# Fitting a minibinder to a bacterial YceI-like protein

How can a small helical protein hold on to a surface that mixes aromatic rings with charged groups? Rings favor close nonpolar contact, while charges give up their water reluctantly unless a polar partner takes its place. That is the problem posed by this site on a bacterial lipid/polyisoprenoid-binding YceI-like domain-containing protein.

The target sequence: MKKLIFILFLQSLYAQSLVQFDLSKSFISYDGKHPAHNWTGVSKDIQGTFEMNKQDLTQSKVDLYVPVFSFDSKNANRDSNMLDVVEEYYYPFVRFTSSKIIKTESGFDVTGVLSFHGITKEFTVPVNLKEDNETIIVTSNFSIMLTDFKIKRPALLTIKIRNQVDLKVYLVGSINIKK

The starting binder, 64 residues long: MEKFDILLGINEFFRKIEKMPNPALKAFKYAKKQGLTEEEFLKYFSKRLERNGMLEEFLKEIKK

A model of the two together, with the target as the first chain:
Amino acid sequence: MKKLIFILFLQSLYAQSLVQFDLSKSFISYDGKHPAHNWTGVSKDIQGTFEMNKQDLTQSKVDLYVPVFSFDSKNANRDSNMLDVVEEYYYPFVRFTSSKIIKTESGFDVTGVLSFHGITKEFTVPVNLKEDNETIIVTSNFSIMLTDFKIKRPALLTIKIRNQVDLKVYLVGSINIKK
Amino acid sequence: MEKFDILLGINEFFRKIEKMPNPALKAFKYAKKQGLTEEEFLKYFSKRLERNGMLEEFLKEIKK
């Protein structure tokens, strides 16, 4: 009797469900552009936590980080140069920590702080969430400006790469509260 | 201590001792003290070791 009541009480205290990421199906990508060529870097290594509140998704918490070295553009020289440009040696991760989630007509607006290249800036990003049984799919598309993060934009043929970098997040996970 | 903060601390330590003898082994020993497994250390730092030309010697050292 007491153990059953205690279990029910603990379940009430922990309304948050920790989403388990499926990294084989998840990714974050960036699009880089230059008049001479375009490229996409993809990382499948989204780390951190997504504490999902199923009763009220706006009370959920997200704290994600991605190793900068994990982005793969399918060009080893470009990827190595990217590590030098963003000073991965000093700043090995991109991190996003949510502070506020607001429901919108088409999904959610997630406000938080983005840390990149030792610079922290507040961002509000649009997020769509789909839930099918225990499977969660979270998507977001947003942009950053490299100069906002004090990135020394490399030049090719005397023309710097585009300042705007477009990002896509596709996060697949599951919620499974063990009995 | 969160895993993220631990990893940042190991990265900072590695930078500070990079010019010392056996920096990869020193960083590995420090990482273990912070709670990382060998597998985790290799996951987060092997690319750095490879770029610095330290990976092959480091792997030989930890086999001992």
């Amino acid at each position: 009797m007491k153990k059953l009541i205690f279990i029910l009480f603990l379940q009430s205290l922990y309304a948050q469900s920790l989403v388990q990421f499926d990294l084989s199906k998840s990714f974050i990508s960036y699009d880089g552009k230059h008049p001479a060529h375009n490229w996409t870097g993809v990382s499948k290594d989204i780390q951190g936590t997504f504490e999902m509140n199923k009763q009220d998704l706006t009370q959920s918490k997200v704290d994600l980080y991605v190793p900068v070295f994990s982005f793969d553009s399918k060009n080893a020289n470009r990827d190595s140069n990217m590590l030098d440009v963003v000073e991965e040696y000093y700043y090995p991760f991109v991190r996003f920590t949510s502070s506020k989630i607001i429901k919108t007509e088409s999904g959610f607006d997630v406000t938080g702080v983005l840390s990149f290249h030792g610079i922290t800036k507040e961002f509000t990003v649009p997020v769509n969430l789909k839930e099918d049984n225990e499977t969660i799919i979270v998507t977001s598309n947003f942009s950053i400006m490299l100069t906002d993060f004090k990135i020394k934009r490399p030049a090719l043929l005397t023309i710097k790469i585009r300042n705007q970098v477009d990002l896509k997040v596709y996060l697949v996970g599951s919620i499974n509260i063990k009995k | 201590m969160e895993k993220f903060d631990i990893l940042l601390g190991i990265n900072e330590f590695f930078r500070k001792i990079e010019k010392m003898p056996n920096p990869a082994l020193k960083a590995f020993k420090y990482a273990k003290k912070q709670g990382l497994t060998e597998e985790e250390f290799l996951k987060y730092f092997s690319k750095r070791l490879e770029r610095n030309g330290m990976l092959e010697e480091f792997l030989k050292e930890i086999k001992k």

The binder's first helix lies against the target's strand residues Tyr65, Phe93 and Arg95, loop residue Pro92, and helical residues Tyr89 and Tyr90. Its third helix meets the target's Asp45, Pro67 and Phe69, along with a helical stretch from Ser80 to Tyr89.

Every structure and outcome here is computed, so all statements about binding are predictions rather than measurements. Each variant is made from the incumbent, the best design up to that point, and compared with it. All mutations are in the binder.

## 1. Position 4

What happens if we change phenylalanine 4 to histidine, in the first helix? The variant scores far below the incumbent, the starting design. Phe4 rests against the target's Tyr65, Phe93 and Arg95. His4 keeps these neighbors and adds hydrogen bonds involving Tyr65 and Arg95. Those bonds may not compensate for putting a smaller, more polar ring in an aromatic patch.

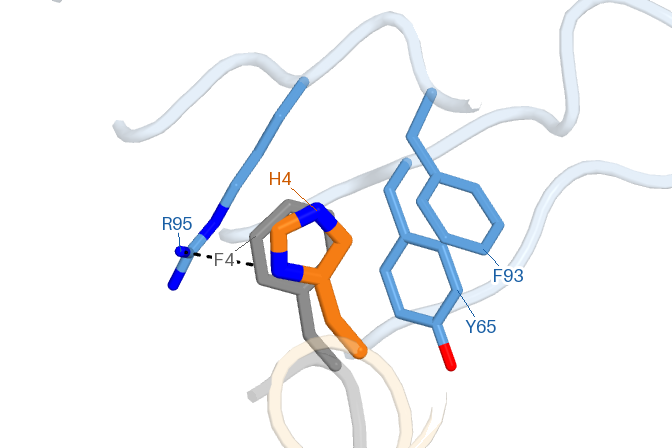
Phenylalanine 4 to histidine near target Tyr65, Phe93 and Arg95, with the old side chain gray, the new one orange and target residues blue. Dashes in these pictures mark polar contacts in a single prediction; only those that persist from model to model count as bonds in the text.

## 2. Position 43

And lysine 43 to glutamine, in the third helix? It underperforms badly in silico. Lys43 forms a salt bridge with the target's Asp45, whereas the variant cannot be placed reliably. Glutamine presumably gives up the charge pairing without offering a useful contact in exchange.

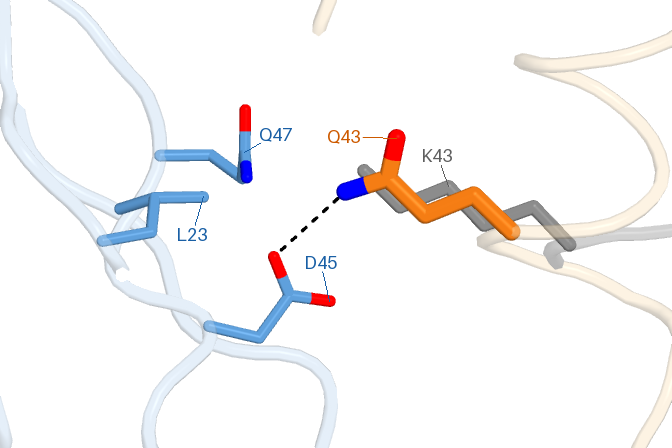
Lysine 43 to glutamine, with target Leu23, Asp45 and Gln47.

## 3. Position 48

How does arginine 48 to aspartate fare, also in the third helix? It is far inferior by the score. Arg48 pairs with the target's Glu88 and lies along Tyr89. The variant has no dependable binding orientation, plausibly because a short acid can reproduce neither contact and may repel Glu88.

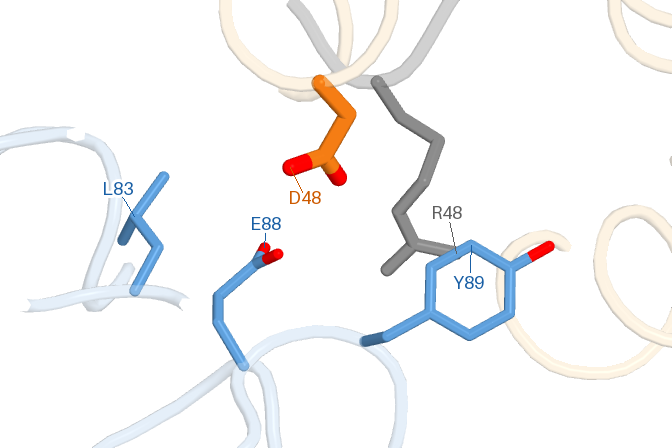
Arginine 48 to aspartate, with target Leu83, Glu88 and Tyr89.

## 4. Position 47

What about the neighboring residue, with lysine 47 to serine? This scores below the incumbent. Lys47 leans on the target's Phe69, but Ser47 makes no lasting contact, perhaps because it offers so little nonpolar surface. Elsewhere, the binder's Arg51 loses its hydrogen bonds to target Ser80 and gains a salt bridge with Glu88. Binder Glu2 no longer sits near the like charge of target Asp63, but the balance remains unfavorable.

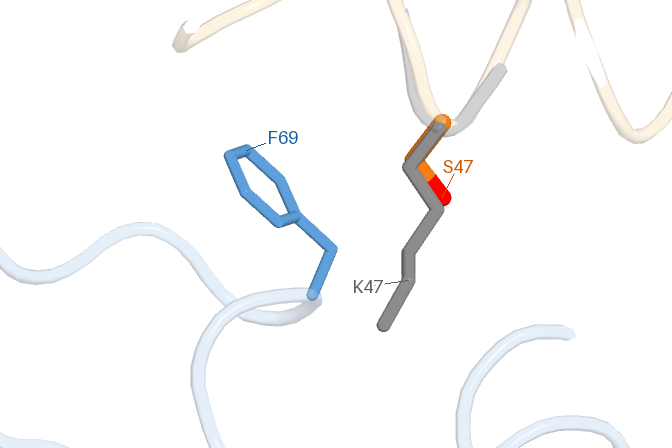
Lysine 47 to serine, with target Phe69.

## 5. Position 47

Suppose we change lysine 47 to arginine? The variant underperforms by a wide margin in silico. Its placement is too uncertain to show whether the contact with target Phe69 survives. Keeping the positive charge is evidently not enough, and the broad guanidinium group may fit poorly here.

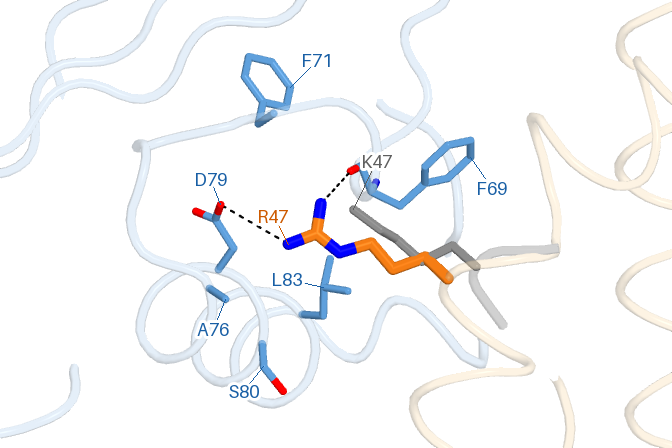
Lysine 47 to arginine, with target Phe69, Phe71, Ala76, Asp79, Ser80 and Leu83.

## 6. Position 44

What follows from tyrosine 44 to histidine, in the third helix? The score falls far below the incumbent's. Tyr44 nestles against the target's Pro67 and Phe93, while His44 only grazes Gln47 and Phe69. The binder's Lys47 gains a hydrogen bond to the target's Phe69 backbone, and its Arg51 loses one to Ser80. The smaller ring seems unable to fill tyrosine's place.

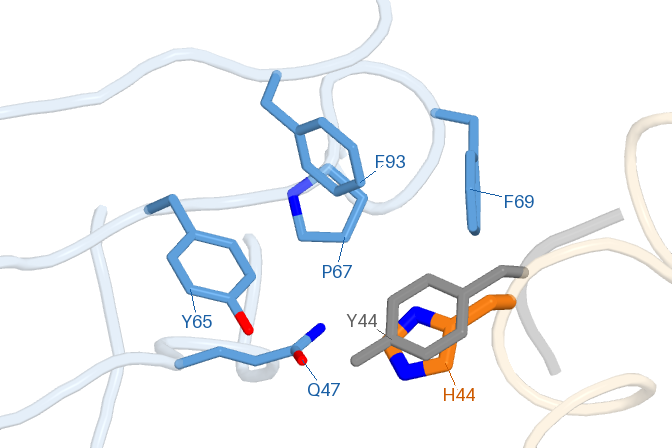
Tyrosine 44 to histidine, with target Gln47, Tyr65, Pro67, Phe69 and Phe93.

## 7. Positions 4 and 47

Where do phenylalanine 4 to methionine and lysine 47 to asparagine take us? Together they are much inferior by the score. Met4 still meets the target's Tyr65, Phe93 and Arg95, and Asn47 still meets Phe69. The contacts do not explain the drop, and neither mutation can be singled out.

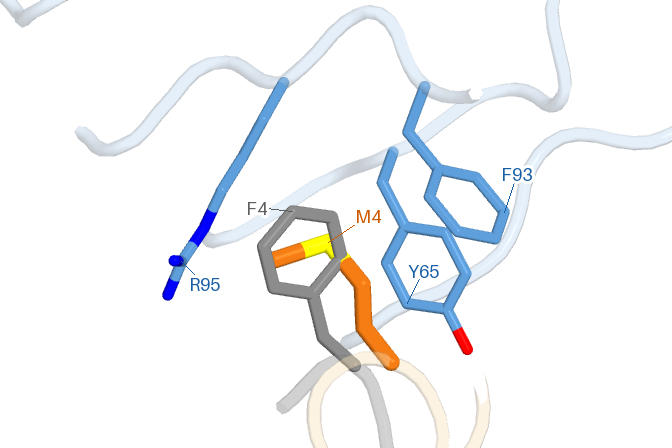
Phenylalanine 4 to methionine, with target Tyr65, Phe93 and Arg95.

## 8. Positions 5 and 48

How about aspartate 5 to isoleucine with arginine 48 to histidine? This pair scores far below the incumbent. Asp5, in the first helix, only brushes the target's Arg95, whereas Arg48 engages Glu88 and Tyr89. No reliable complex emerges. Short, mostly neutral histidine is a poor stand-in for a salt-bridging arginine, though Ile5 may also contribute.

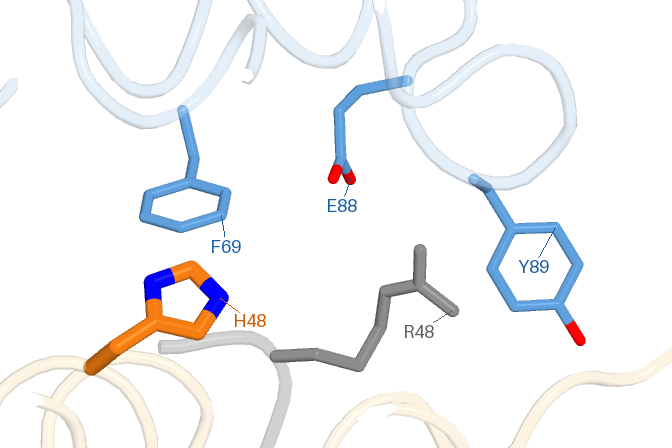
Arginine 48 to histidine, with the variant laid onto the earlier design's pose beside target Phe69, Glu88 and Tyr89.

## 9. Positions 15 and 48

What if we combine arginine 15 to lysine with arginine 48 to serine? In silico, the variant underperforms severely. Arg15, in the first helix, lies across the target's Tyr89 and Tyr90, so both original arginines touch Tyr89. The new arrangement is uncertain. Serine cannot form a salt bridge with target Glu88, and lysine lacks arginine's flat end, so either mutation could matter.

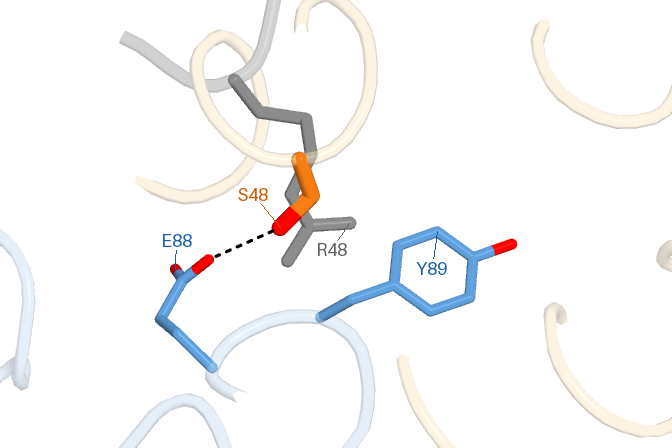
Arginine 48 to serine, with target Glu88 and Tyr89.

## 10. Position 15

What does arginine 15 to phenylalanine do? It proves far inferior by the score. A ring might seem a natural partner for the target's Tyr89 and Tyr90, yet the prediction settles on no trustworthy placement. Arginine's flexible reach and charged, planar tip may suit those tyrosines better.

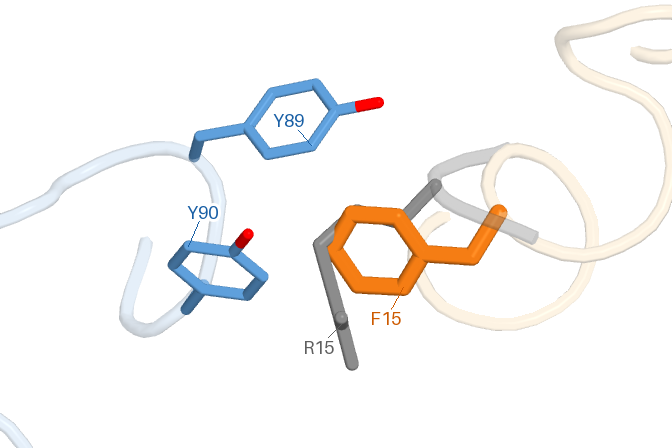
Arginine 15 to phenylalanine, with target Tyr89 and Tyr90.

## 11. Position 11

And asparagine 11 to serine, midway along the first helix? The variant lands far below the incumbent's score. Asn11 hydrogen-bonds to the target's Tyr89 backbone and rests on Pro92, while Ser11 hardly reaches either. Serine can also donate a hydrogen bond, but it appears too short to do so here.

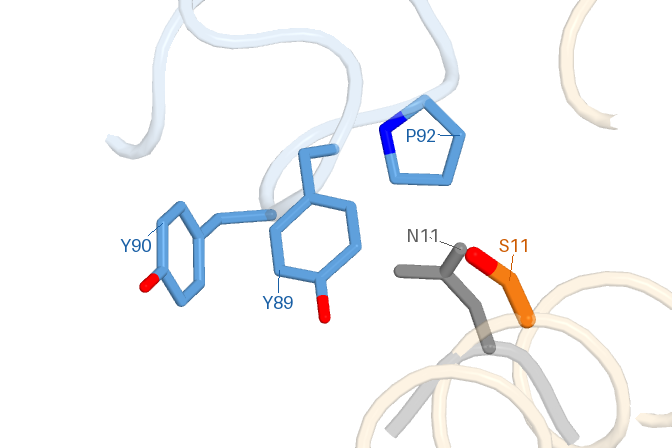
Asparagine 11 to serine, with target Tyr89, Tyr90 and Pro92.

## 12. Positions 15 and 44

What comes of arginine 15 to tryptophan plus tyrosine 44 to tryptophan? The combination underperforms heavily in silico. Trp15 retains the target's Tyr89 and Tyr90 and adds a hydrogen bond to Tyr90. Trp44 retains Pro67 and Phe93 and spreads to target Gln47 and Tyr65. Meanwhile, binder Lys43 loses its salt bridge with target Asp45. The bulky rings may disturb the fit, but we cannot apportion the effect. More contacts need not mean stronger predicted binding.

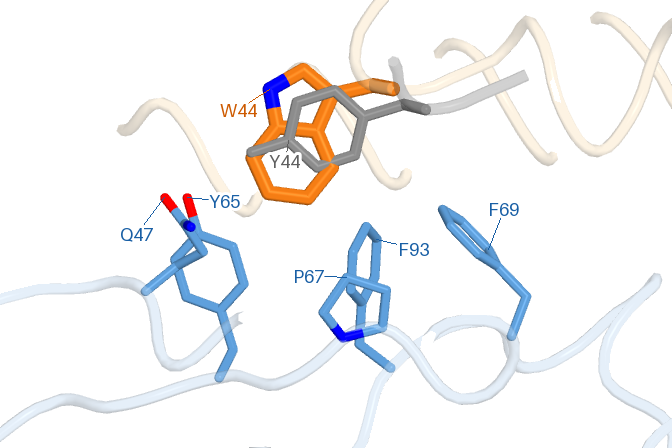
Tyrosine 44 to tryptophan, with target Gln47, Tyr65, Pro67, Phe69 and Phe93.

## 13. Position 51

How does the design respond to arginine 51 to asparagine, in the third helix? It scores far below the incumbent. Arg51 hydrogen-bonds to the side chain and backbone of target Ser80, lies against Leu83 and pairs with Asp84. With Asn51, the binder's position becomes uncertain, probably because a short, neutral amide cannot span that network.

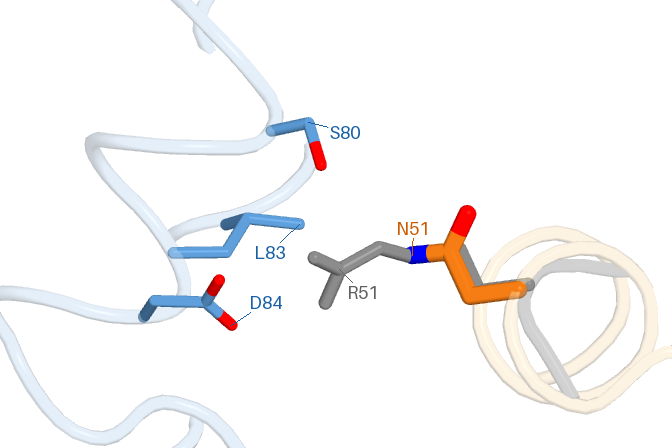
Arginine 51 to asparagine, with target Ser80, Leu83 and Asp84.

## 14. Positions 4 and 51

What of phenylalanine 4 to tryptophan alongside arginine 51 to tyrosine? By the score, this is greatly inferior. There is no convincing complex to inspect. Tryptophan could crowd the target's Tyr65, Phe93 and Arg95, and tyrosine cannot supply the charge that paired with Asp84. Their separate effects remain unknown.

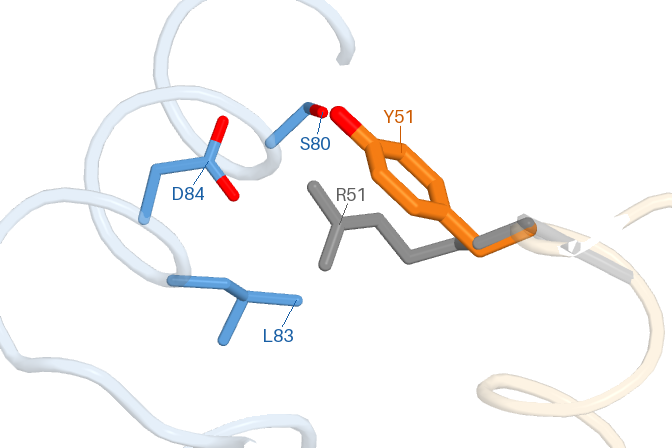
Arginine 51 to tyrosine, with the variant laid onto the earlier design's pose beside target Ser80, Leu83 and Asp84.

## 15. Positions 4 and 8

Suppose we pair phenylalanine 4 to serine with leucine 8 to isoleucine? The variant underperforms sharply in silico. Leu8, a helical turn from Phe4, covers the target's Pro92 and Phe93, and the variant's docking is unresolved. Serine removes the ring beside Phe93, while isoleucine shifts a branch toward the backbone. Either could spoil the fit.

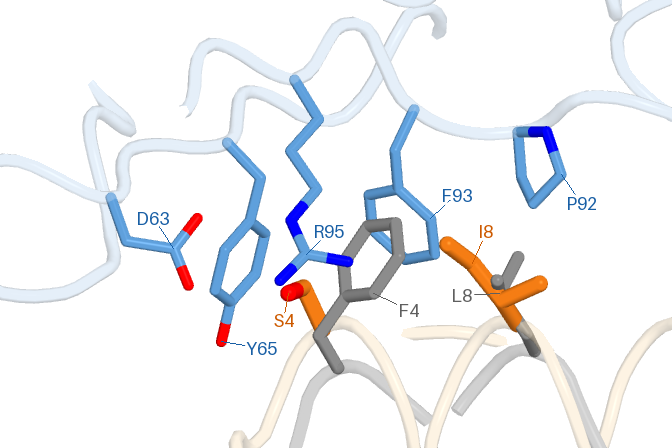
Phenylalanine 4 to serine and leucine 8 to isoleucine, with target Asp63, Tyr65, Pro92, Phe93 and Arg95.

## 16. Position 4

What about phenylalanine 4 to tyrosine? This variant outperforms the starting design in silico and becomes the incumbent. Tyr4 sits against the same target residues, Tyr65, Phe93 and Arg95, with no new hydrogen bond, so the contacts do not explain the gain. Keeping the six-membered ring while adding a polar edge may suit a patch bordered by arginine.

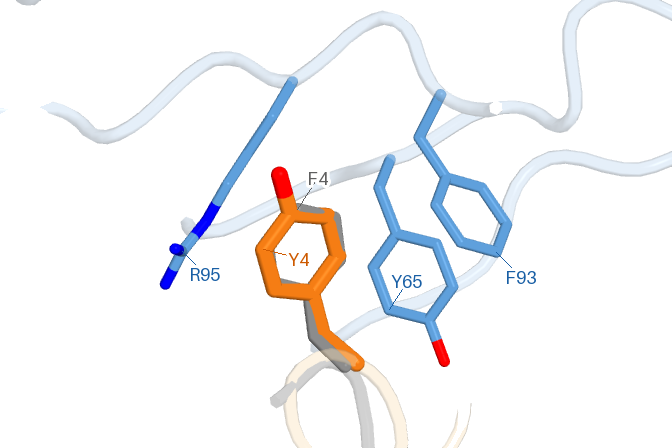
Phenylalanine 4 to tyrosine, with target Tyr65, Phe93 and Arg95.

## 17. Position 48

With Tyr4 carried forward, what does arginine 48 to proline bring? It scores far below the incumbent. The contacts with target Glu88 and Tyr89 give way to an uncertain placement. Proline may distort the helix, but like aspartate, histidine and serine, it also lacks arginine's reach and positive charge.

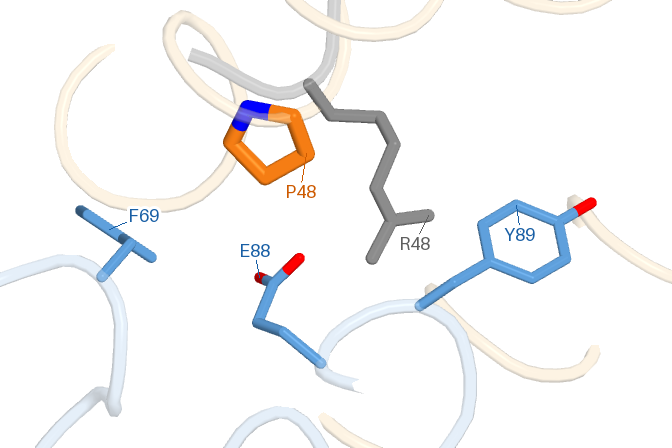
Arginine 48 to proline, with target Phe69, Glu88 and Tyr89.

## 18. Positions 43 and 47

And lysine 43 to phenylalanine together with lysine 47 to proline? The pair is superior by the score, and both mutations join Tyr4 in the new incumbent. Phe43 trades the salt bridge with target Asp45 for close contact with Asp45 and Pro67. Lys47, which in the Tyr4 design hydrogen-bonds to the target's Phe69 backbone, gives way to a proline resting against Phe69. Binder Arg51 loses its bond to the target's Ser80 backbone. Nonpolar surface, which glutamine at 43 and serine at 47 largely lack, may outweigh these losses, though neither mutation can be credited alone.

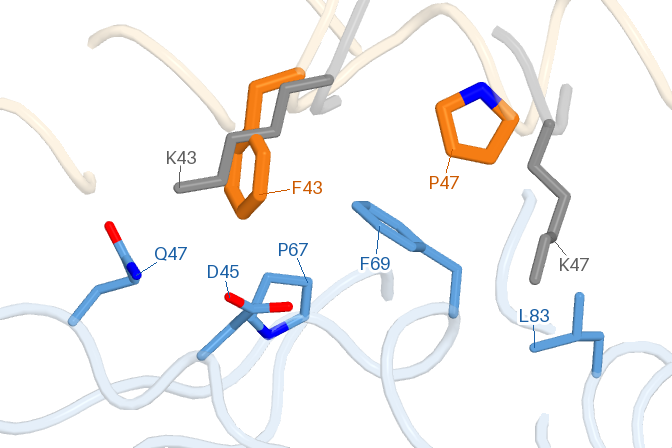
Lysine 43 to phenylalanine and lysine 47 to proline, with target Asp45, Gln47, Pro67, Phe69 and Leu83.

## What this target wants

The best design overall carries Tyr4, Phe43 and Pro47. It scores far above the starting design, and its interface is predicted with confidence.

Its sequence: MEKYDILLGINEFFRKIEKMPNPALKAFKYAKKQGLTEEEFLFYFSPRLERNGMLEEFLKEIKK

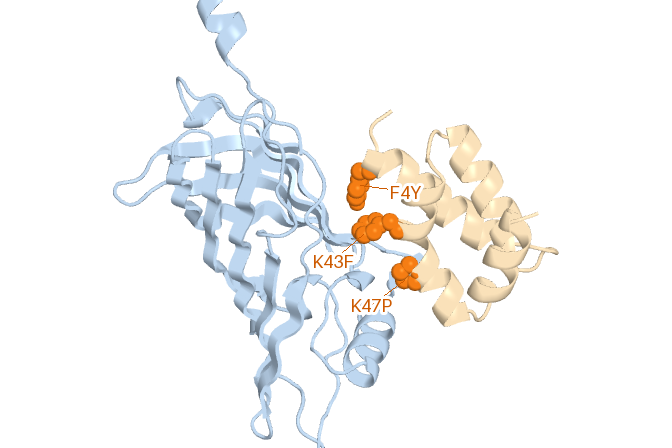
The final complex, with the target pale blue, the binder pale orange and the side chains that differ from the start as orange spheres.

On the binder's first helix, the predictions favor a six-membered aromatic ring at 4, preferably tyrosine, against the target's Tyr65, Phe93 and Arg95. They favor asparagine at 11 to reach the Tyr89 backbone, and arginine at 15 across Tyr89 and Tyr90. The binder's Leu7 and Leu8 flank target Phe93, and its loop residue Glu18 hydrogen-bonds to Tyr89, though none of these was varied alone.

On the third helix, they favor tyrosine at 44, which covers the target's Pro67 and Phe93 and, in the final model, hydrogen-bonds to Gln47. Phenylalanine at 43 and proline at 47 are favored as a pair, facing Pro67 and Phe69. Positions 48 and 51 appear to need arginine's length and charge for the target's Glu88 and Asp84.

The predictions argue against replacing those arginines, shortening Asn11, or putting histidine at 4 or 44. Glutamine at 43, serine or arginine at 47 and phenylalanine at 15 are also disfavored, as were both variants containing tryptophan. Overall, they favor closely fitted nonpolar surface over the target's rings, with long, positively charged side chains reaching the acids on its helical stretch.